# A minibinder at the helical surface of segregation and condensation protein B

An arginine marked the binding site on segregation and condensation protein B from Atribacterota. It stood where an extended loop entered a helix, beside a largely hydrophobic surface, and the starting minibinder of 64 residues lay across both regions.

Target sequence: MSDDILLKGLIEAFLFSSPQPVPIEELMRVTQADRERVEKEILNLAEDYRLRQSAIFLRRVAGQWQMAVRPEYGSHLKDYAQITVKKGISRAALEVLAIVSLEQPVTKTQIDIKRGVDSGAAISVLLERGLIIIAGQVDRPGKPFLYQLTEKFYEVFGLEDQEALQRIQQIITSQELTHEIE

Starting binder sequence: MINLDFLFPPDDPDARAAYKEVMEKAKGVKTKKELKEFLDSFSDEEITENNQGVLFQLKLFLFS

Predicted complex (target, then binder):
């Protein structure tokens, strides 16, 4: 068996067995192969799935690799999976996330102004869940923290990257100009 | 009048189903005021890992 065939199989087995997205460094450690070889075999595996029209595909989530089922099969699978209704974040936290997305890096005071209410508890929850992070401090009395989104945010909310978020923001901006004309 | 057709459906099947359910309920929404009322109608218990993505996108529009 060639080393490349074994390497691809190990990557496939590890991705299959992993409940969460896997960074390339973890794949390198498990396979004991360098980054270039691991990346090459990941792409070969993804192409294999594509060519045989597999229900399985590989995707990148916040720069990490994950094996997933193509969306068109999702409704069929709901009947057989153990259904656990996992709570999302609160309405307050969604609002804070939205403001951080639009205004990052942003302070608590700036968030509070947009919301019209105190955001301290929501910010604490978002920090605890790793969806936002302290990106720095403003150089003024009080040294208020600046907040921004994390890689985990893109993973949890199913956005490929910041470019996808920026496209949403650009579309919204375009509609606001049209709305003002009315 | 707001246009919600720009929203990006998720790839995950459970999230996609939740996306479709939210968007069907939002069909009558035409203004930012109506959007705010629609979003305020969701209790925290109704927000799940599956629908928080579409609700986030709707919140983006509201705060733009």
């Amino acid at each position: 068996m060639s080393d490349d065939i074994l390497l691809k199989g190990l990557i496939e087995a590890f991705l299959f067995s992993s409940p969460q997205p896997v960074p390339i460094e973890e794949l390198m450690r498990v396979t004991q192969a360098d980054r270039e070889r691991v990346e090459k075999e990941i792409l070969n595996l993804a192409e294999d799935y594509r060519l045989r029209q597999s229900a399985i595909f590989l995707r990148r989530v916040a720069g990490q690799w994950q094996m997933a089922v193509r969306p068109e099969y999702g409704s069929h699978l709901k009947d057989y999976a153990q259904i656990t209704v996992k709570k999302g974040i609160s309405r307050a936290a969604l609002e804070v996330l939205a403001i951080v997305s639009l205004e990052q890096p942003v302070t608590k005071t700036q968030i509070d102004i947009k919301r019209g209410v105190d955001s301290g508890a929501a910010i604490s929850v978002l920090l605890e869940r790793g969806l936002i992070i302290i990106a720095g401090q403003v150089d003024r009395p009080g040294k208020p923290f600046l907040y921004q989104l994390t890689e985990k945010f893109y993973e949890v909310f199913g956005l490929e990257d910041q470019e996808a978020l920026q496209r949403i923001q650009q579309i919204i901006t375009s509609q606001e100009l049209t709305h003002e004309i009315e | 009048m707001i246009n919600l057709d720009f929203l990006f459906p998720p790839d995950d099947p459970d999230a996609r189903a939740a996306y479709k359910e939210v968007m069907e309920k939002a069909k009558g929404v035409k203004t930012k005021k109506e959007l705010k009322e629609f979003l305020d109608s969701f209790s925290d218990e109704e927000i799940t890992e599956n629908n928080q993505g579409v609700l986030f996108q709707l919140k983006l529009f509201l705060f733009s």

Nothing was measured in a laboratory, and every structure and outcome was a computational prediction. Each variant was built on and compared with the incumbent, the best design up to that point. Edited residues always belonged to the binder.

## Around Arg91 and the periphery

The first variant changed Arg16 to Phe, Asp40 to Gln and Asp44 to Tyr. Arg16, in helix 1, had no stable target contact. Asp40, in helix 2, hydrogen-bonded through its backbone to target Arg91, while the loop residue Asp44 lay against Ser90 and held Arg91 by a salt bridge and a hydrogen bond to its backbone. For these edits, the predicted binding verdict was strongly unfavorable. Phe16 and Tyr44 made no lasting contact, and Gln40 only grazed Arg91. Losing the hold on the arginine was the likely cause, although no edit was isolated.

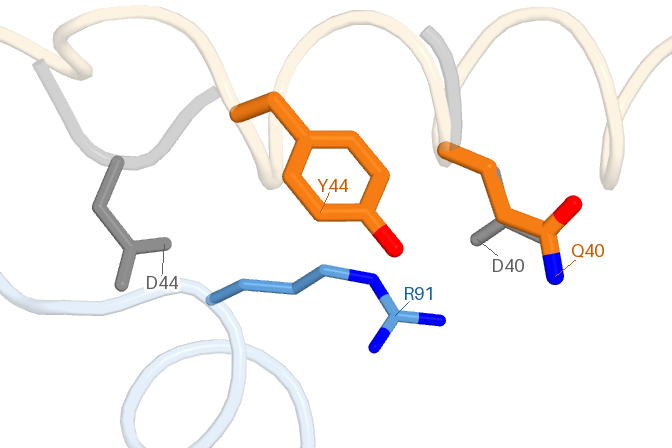
Asp44 to Tyr and Asp40 to Gln near target Arg91, with old side chains gray, new ones orange and target residues blue. In every panel, a dashed line is a polar contact in that particular model; the discussion ignores those that don't recur across predictions.

The next variant combined Met1 to Arg, Phe8 to Gly and Asp44 to Leu, all in loops. Met1 had brushed target His179, Phe8 had rested on Ile168 and Ile171, and Asp44 had engaged Ser90 and Arg91. With these edits, engagement with the target was expected to be severely impaired. The binder could not be placed reliably, so no new contacts could be read. Both variants so far had removed Asp44, which suggested, without proving, that its carboxylate mattered.

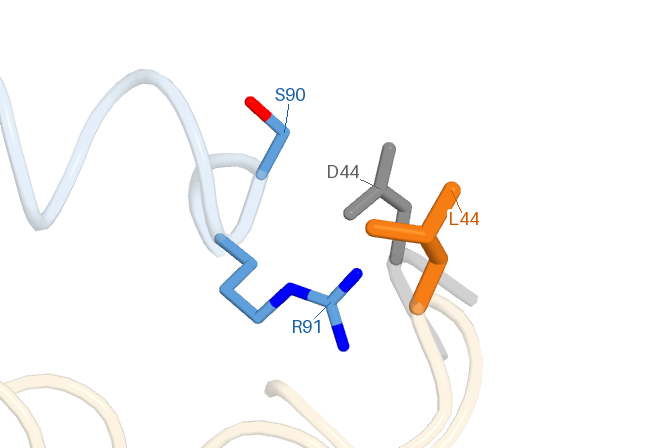
Asp44 to Leu beside target Ser90 and Arg91.

Pro13 to Leu altered a helix 1 residue with no persistent target contact. This variant was predicted to be about as good a binder as the incumbent. Leu13 reached target Leu43 and Ala46, while binder Phe8 lost Ile171. Gain and loss may have offset each other, and the starting design was kept.

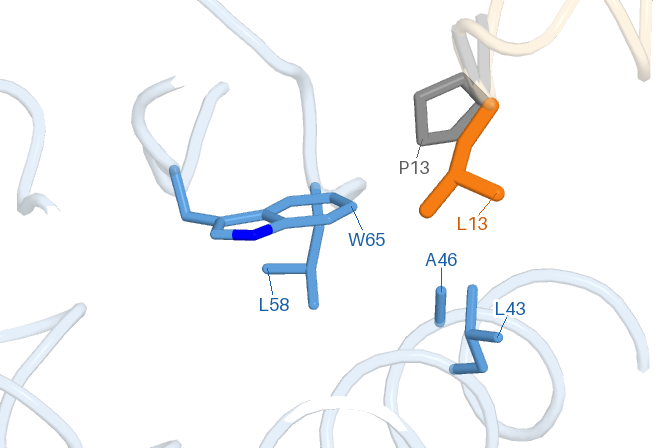
Pro13 to Leu with target Leu43, Ala46, Leu58 and Trp65.

## Helix 3 and the loop leading into it

Lys59 to Val replaced a helix 3 residue that lay against target Glu95 and formed a salt bridge with it. The variant behaved as an improved binder in the prediction and became the incumbent. Val59 contacted Leu94 as well as Glu95, so a compact nonpolar side chain probably suited this spot better than a long, charged one. Neighboring contacts also shifted: binder Ile47 gained Ser90, and Leu60 gained Ile172. At target Arg91, a backbone hydrogen bond from Leu39 replaced those from Asp40 and Phe42, and the salt bridge passed from Asp44 to Asp40.

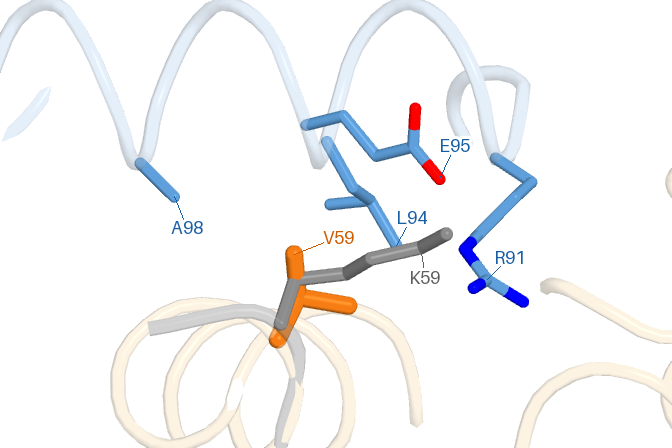
Lys59 to Val among target Arg91, Leu94, Glu95 and Ala98.

On this background came Asn3 to Leu, Asp40 to Trp and Ile47 to His. The Asn3 backbone had bonded to target Gln175, and Asp40 had paired with Arg91. Ile47, in the loop before helix 3, had bonded backbone to backbone with Gly88 and touched Ser90, Arg91 and Leu94. The computed verdict on binding was unfavorable. Leu3 met Leu177, and Trp40 lay against Arg91 without a charge to pair with it. His47 kept the Gly88 bond and added one to Ile89 but left Leu94. Losing that hydrophobic contact or the salt bridge could have contributed.

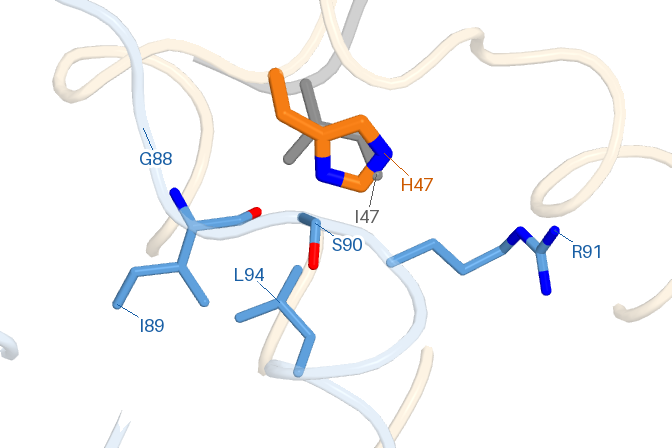
Ile47 to His with target Gly88, Ile89, Ser90, Arg91 and Leu94.

Another variant carried Asn3 to His, Phe56 to Val and Phe61 to Trp. Asn3 had bonded to target Gln175. In helix 3, Phe56 had nestled among Leu97, Ala98, Phe153, Phe157 and Leu165, and Phe61 had touched Ile172 and Gln175. Modelled engagement was impaired. His3 scarcely reached Gln175, Trp61 kept only Ile172, and Val56 contacted just Leu94 and Phe157. Valine plausibly underfilled the pocket that the ring had occupied, though the accompanying edits left its share uncertain.

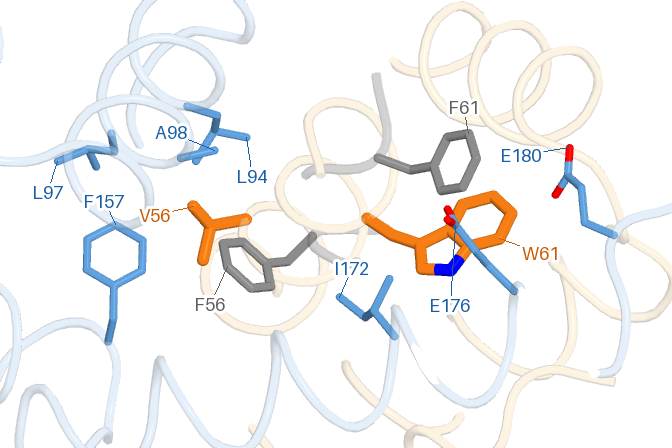
Phe56 to Val and Phe61 to Trp with target Leu94, Leu97, Ala98, Phe157 and Ile172.

Phe61 to Leu, made alone, removed the ring lying against target Ile172 and Gln175. The variant was computed to bind about as well as the incumbent and was not carried forward. Leu61 retained Ile172, implying that a hydrophobic side chain sufficed here without being aromatic.

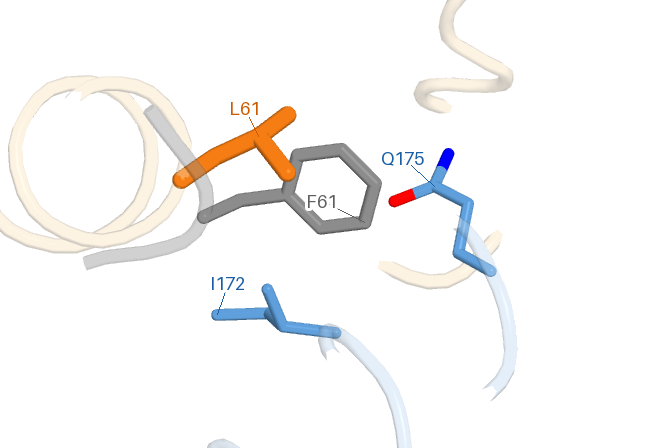
Phe61 to Leu beside target Ile172 and Gln175.

## The chain termini and their neighbors

Phe6 to Leu was then combined with Ile47 to Gln and Phe63 to Met. Phe6, in the N-terminal loop, had covered target Ile171, Ile172 and Gln175. Ile47 had engaged Gly88, Ser90, Arg91 and Leu94, and Phe63, at the end of helix 3, had touched Glu95 and Ile99. The predicted verdict went against this combination. Leu6 lost Ile172, while Met63 met Ala98 and Ile99 and bonded through its backbone to Lys114. Gln47 kept Gly88 and Ser90 and bonded to the Arg91 backbone but, like histidine, left Leu94. An extra hydrogen bond seemed a poor exchange for nonpolar packing there.

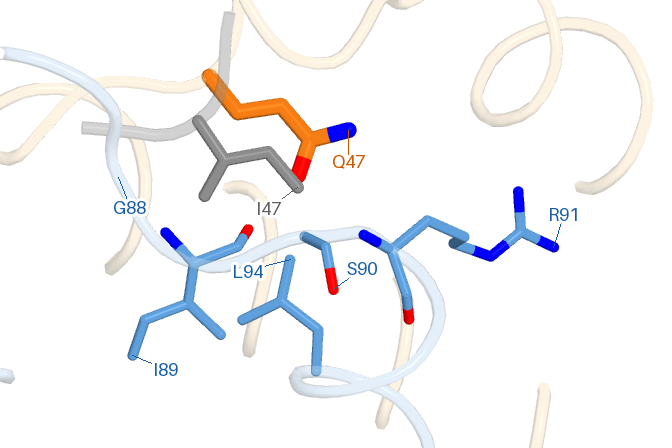
Ile47 to Gln with target Gly88, Ile89, Ser90, Arg91 and Leu94.

Phe6 to Leu recurred alongside Asn3 to Asp and Lys30 to Asn. Phe6 and Asn3 had engaged the target helix around Ile172 and Gln175, whereas the loop residue Lys30 had no regular partner. Engagement was predicted to be preserved, and the incumbent stayed. Leu6 again kept Ile171 and Gln175, while Asp3 and Asn30 merely skimmed Gln175 and His179, respectively. This tolerance pointed to position 47 or 63 as the source of the preceding loss.

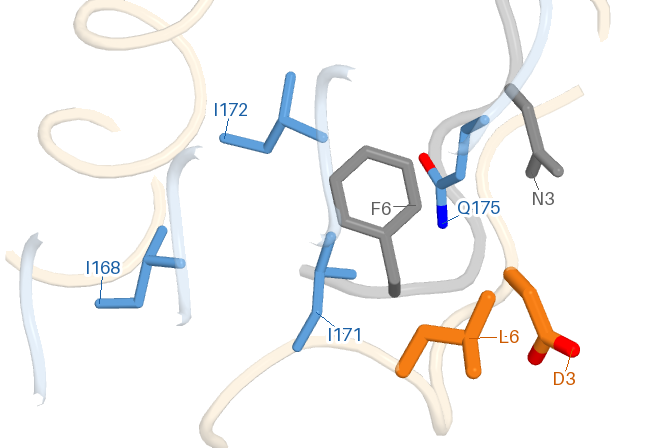
Phe6 to Leu and Asn3 to Asp near target Ile168, Ile171, Ile172 and Gln175.

Ser64 to Met lengthened the C-terminal residue, which had lightly touched target Leu102 and Ile172. The variant was modelled as roughly the incumbent's equal and was not retained. Met64 settled against Leu102, Gln169 and Ile172, but contacts from a presumably mobile chain end may have counted for little.

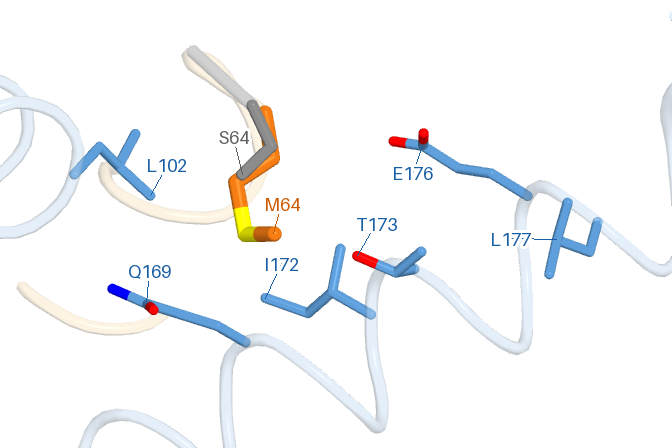
Ser64 to Met near target Leu102, Gln169 and Ile172.

## From the Phe157 pocket to Arg91 and Glu95

The following variant introduced Phe6 to Trp, Ile47 to Gln and Phe56 to Lys. Phe6 had rested on target Ile171, Ile172 and Gln175, Ile47 had lain between Gly88 and Leu94, and Phe56 had filled the pocket lined by Phe153 and Phe157. In the prediction it behaved as a severely compromised binder. No dependable arrangement of the complex emerged. Placing a charge in a hydrophobic pocket was a plausible cause, though inseparable from the other edits.

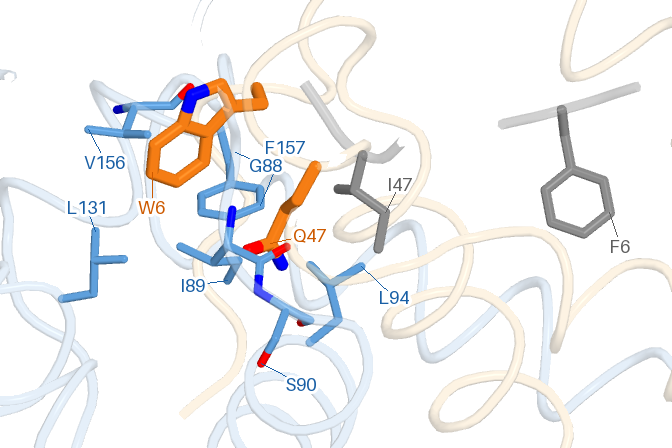
Phe6 to Trp and Ile47 to Gln with target Gly88, Ser90, Leu94, Val156 and Phe157.

Leu39 to Val, Asp40 to Met and Asp44 to Glu all altered partners of target Arg91. Leu39 had supplied a backbone hydrogen bond, Asp40 the salt bridge, and Asp44 a bond to the arginine's backbone. The computed binding verdict was neutral, leaving the incumbent in place. Val39 grazed Arg91 and Met40 leaned on it, while Glu44 kept the aspartate's contacts and took over the salt bridge. Unlike tyrosine or leucine, glutamate conserved the carboxylate at position 44, which probably made the one at 40 dispensable.

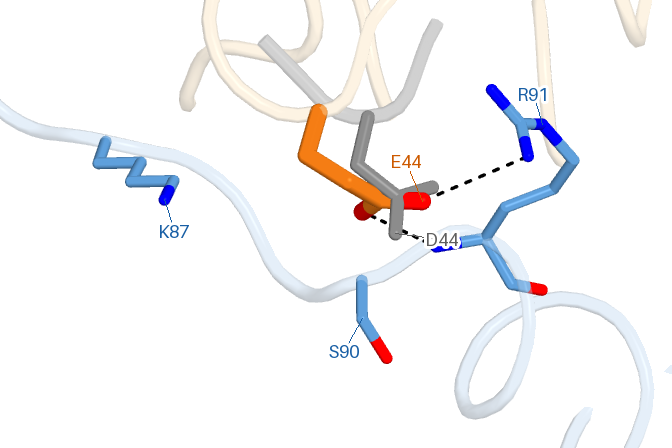
Asp44 to Glu beside target Lys87, Ser90 and Arg91.

Next came Asp14 to Leu, Val59 to Ala and Phe61 to Tyr. Asp14, in helix 1, had formed a salt bridge with target Lys78. Val59 had touched Leu94 and Glu95, and Phe61 had touched Ile172 and Gln175. Expected engagement was essentially unchanged, and the edits were not kept. Leu14 made no stable contact, Ala59 only brushed Leu94 and Ala98, and Tyr61 met Ile172 and Glu176. A new salt bridge from binder Lys36 to Glu95 may have compensated, or valine's earlier benefit may have come mostly from removing lysine.

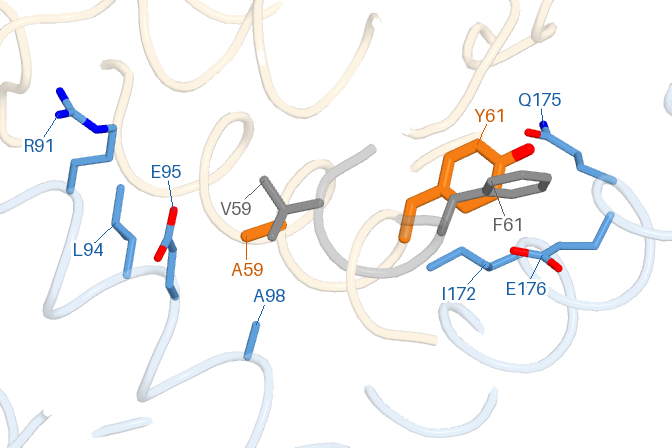
Phe61 to Tyr and Val59 to Ala with target Leu94, Glu95, Ala98, Ile172 and Glu176.

## The hydrophobic surface beneath helix 3

Leu4 to Tyr and Phe8 to Asn, in the N-terminal loop, were combined with Leu60 to Phe in helix 3. Leu4 had no consistent contact, Phe8 had touched target Ile168, and Leu60 had touched Ala98, Leu102 and Ile172. This variant was predicted to be a better binder than the incumbent and replaced it, carrying all three edits forward. Tyr4 remained uninvolved, and Asn8 hardly reached the target. Phe60 kept the leucine's partners and extended to Ser101, Leu165, Ile168 and Gln169. Fuller packing between the target's helices was the likeliest explanation, although that edit was not tested alone.

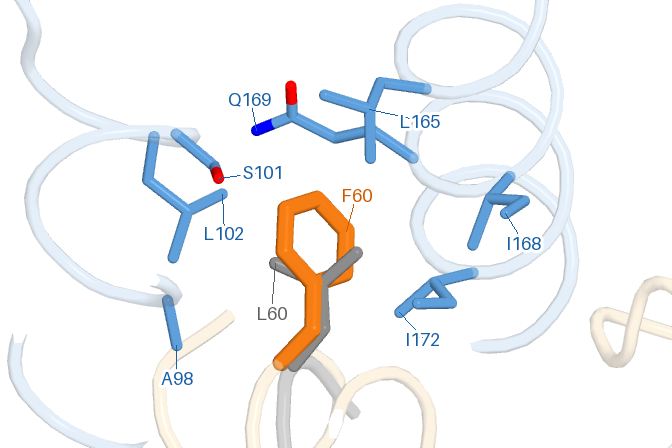
Leu60 to Phe among target Ala98, Ser101, Leu102, Leu165, Ile168, Gln169 and Ile172.

Gly53 to Leu added a side chain where helix 3 had only just reached target Phe157. The variant behaved as an equivalent binder in the prediction, and glycine was kept. Leu53 lay against Phe157, and the contacts did not explain why this brought no gain.

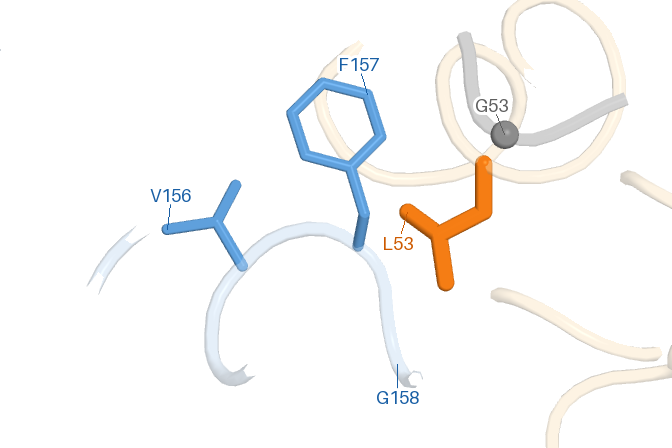
Gly53 to Leu beside target Val156, Phe157 and Gly158.

Thr48 to Ser was joined by Phe60 to Ile and Phe63 to Tyr. The loop residue Thr48 had touched target Val85, Phe60 had spanned the helices bearing Leu102 and Ile168, and Phe63 had rested on Glu95 and Ile99. The predicted verdict was strongly unfavorable. Ser48 lost Val85, whereas Tyr63 kept its partners and added Lys114. Ile60 reached only Ala98, Leu102 and Ile172, as leucine had. That retreat fitted a preference for a large ring at position 60, though the other edits may have deepened the loss.

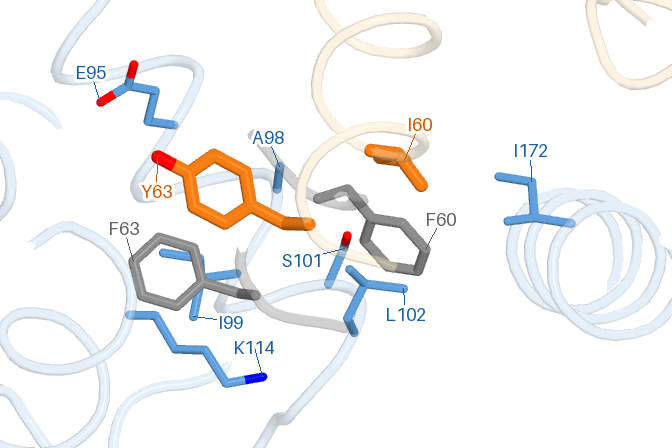
Phe60 to Ile and Phe63 to Tyr with target Glu95, Ala98, Ile99, Leu102, Lys114 and Ile172.

## The interface as a whole

The best design carried Leu4 to Tyr, Phe8 to Asn, Lys59 to Val and Leu60 to Phe. It was predicted to bind far better than the starting design, through a confidently modelled interface.

Final binder sequence: MINYDFLNPPDDPDARAAYKEVMEKAKGVKTKKELKEFLDSFSDEEITENNQGVLFQLVFFLFS

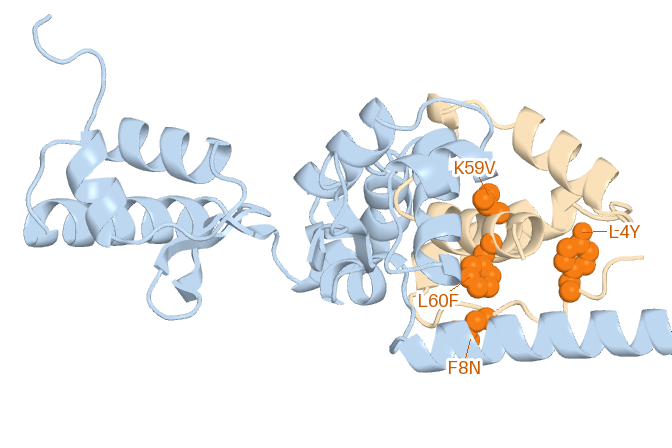
The final complex, with the target pale blue, the binder pale orange and side chains that differ from the start as orange spheres.

The predictions favored a binder that laid a hydrophobic helix against this target, with phenylalanine at position 56 in the Phe153 and Phe157 pocket, phenylalanine at 60 between Leu102 and Ile168, and a small nonpolar residue rather than lysine at 59. In the preceding loop they favored an acidic residue at 44 for target Arg91, and isoleucine at 47, pairing with the Gly88 backbone while reaching Leu94. Positions 6 and 61 tolerated leucine, and extra bulk at 13, 53 or 64 added no predicted benefit. Although the evidence came from combined edits, the predictions argued against small or charged residues at 56, smaller aliphatic ones at 60, polar ones at 47 and bulky uncharged ones at 44.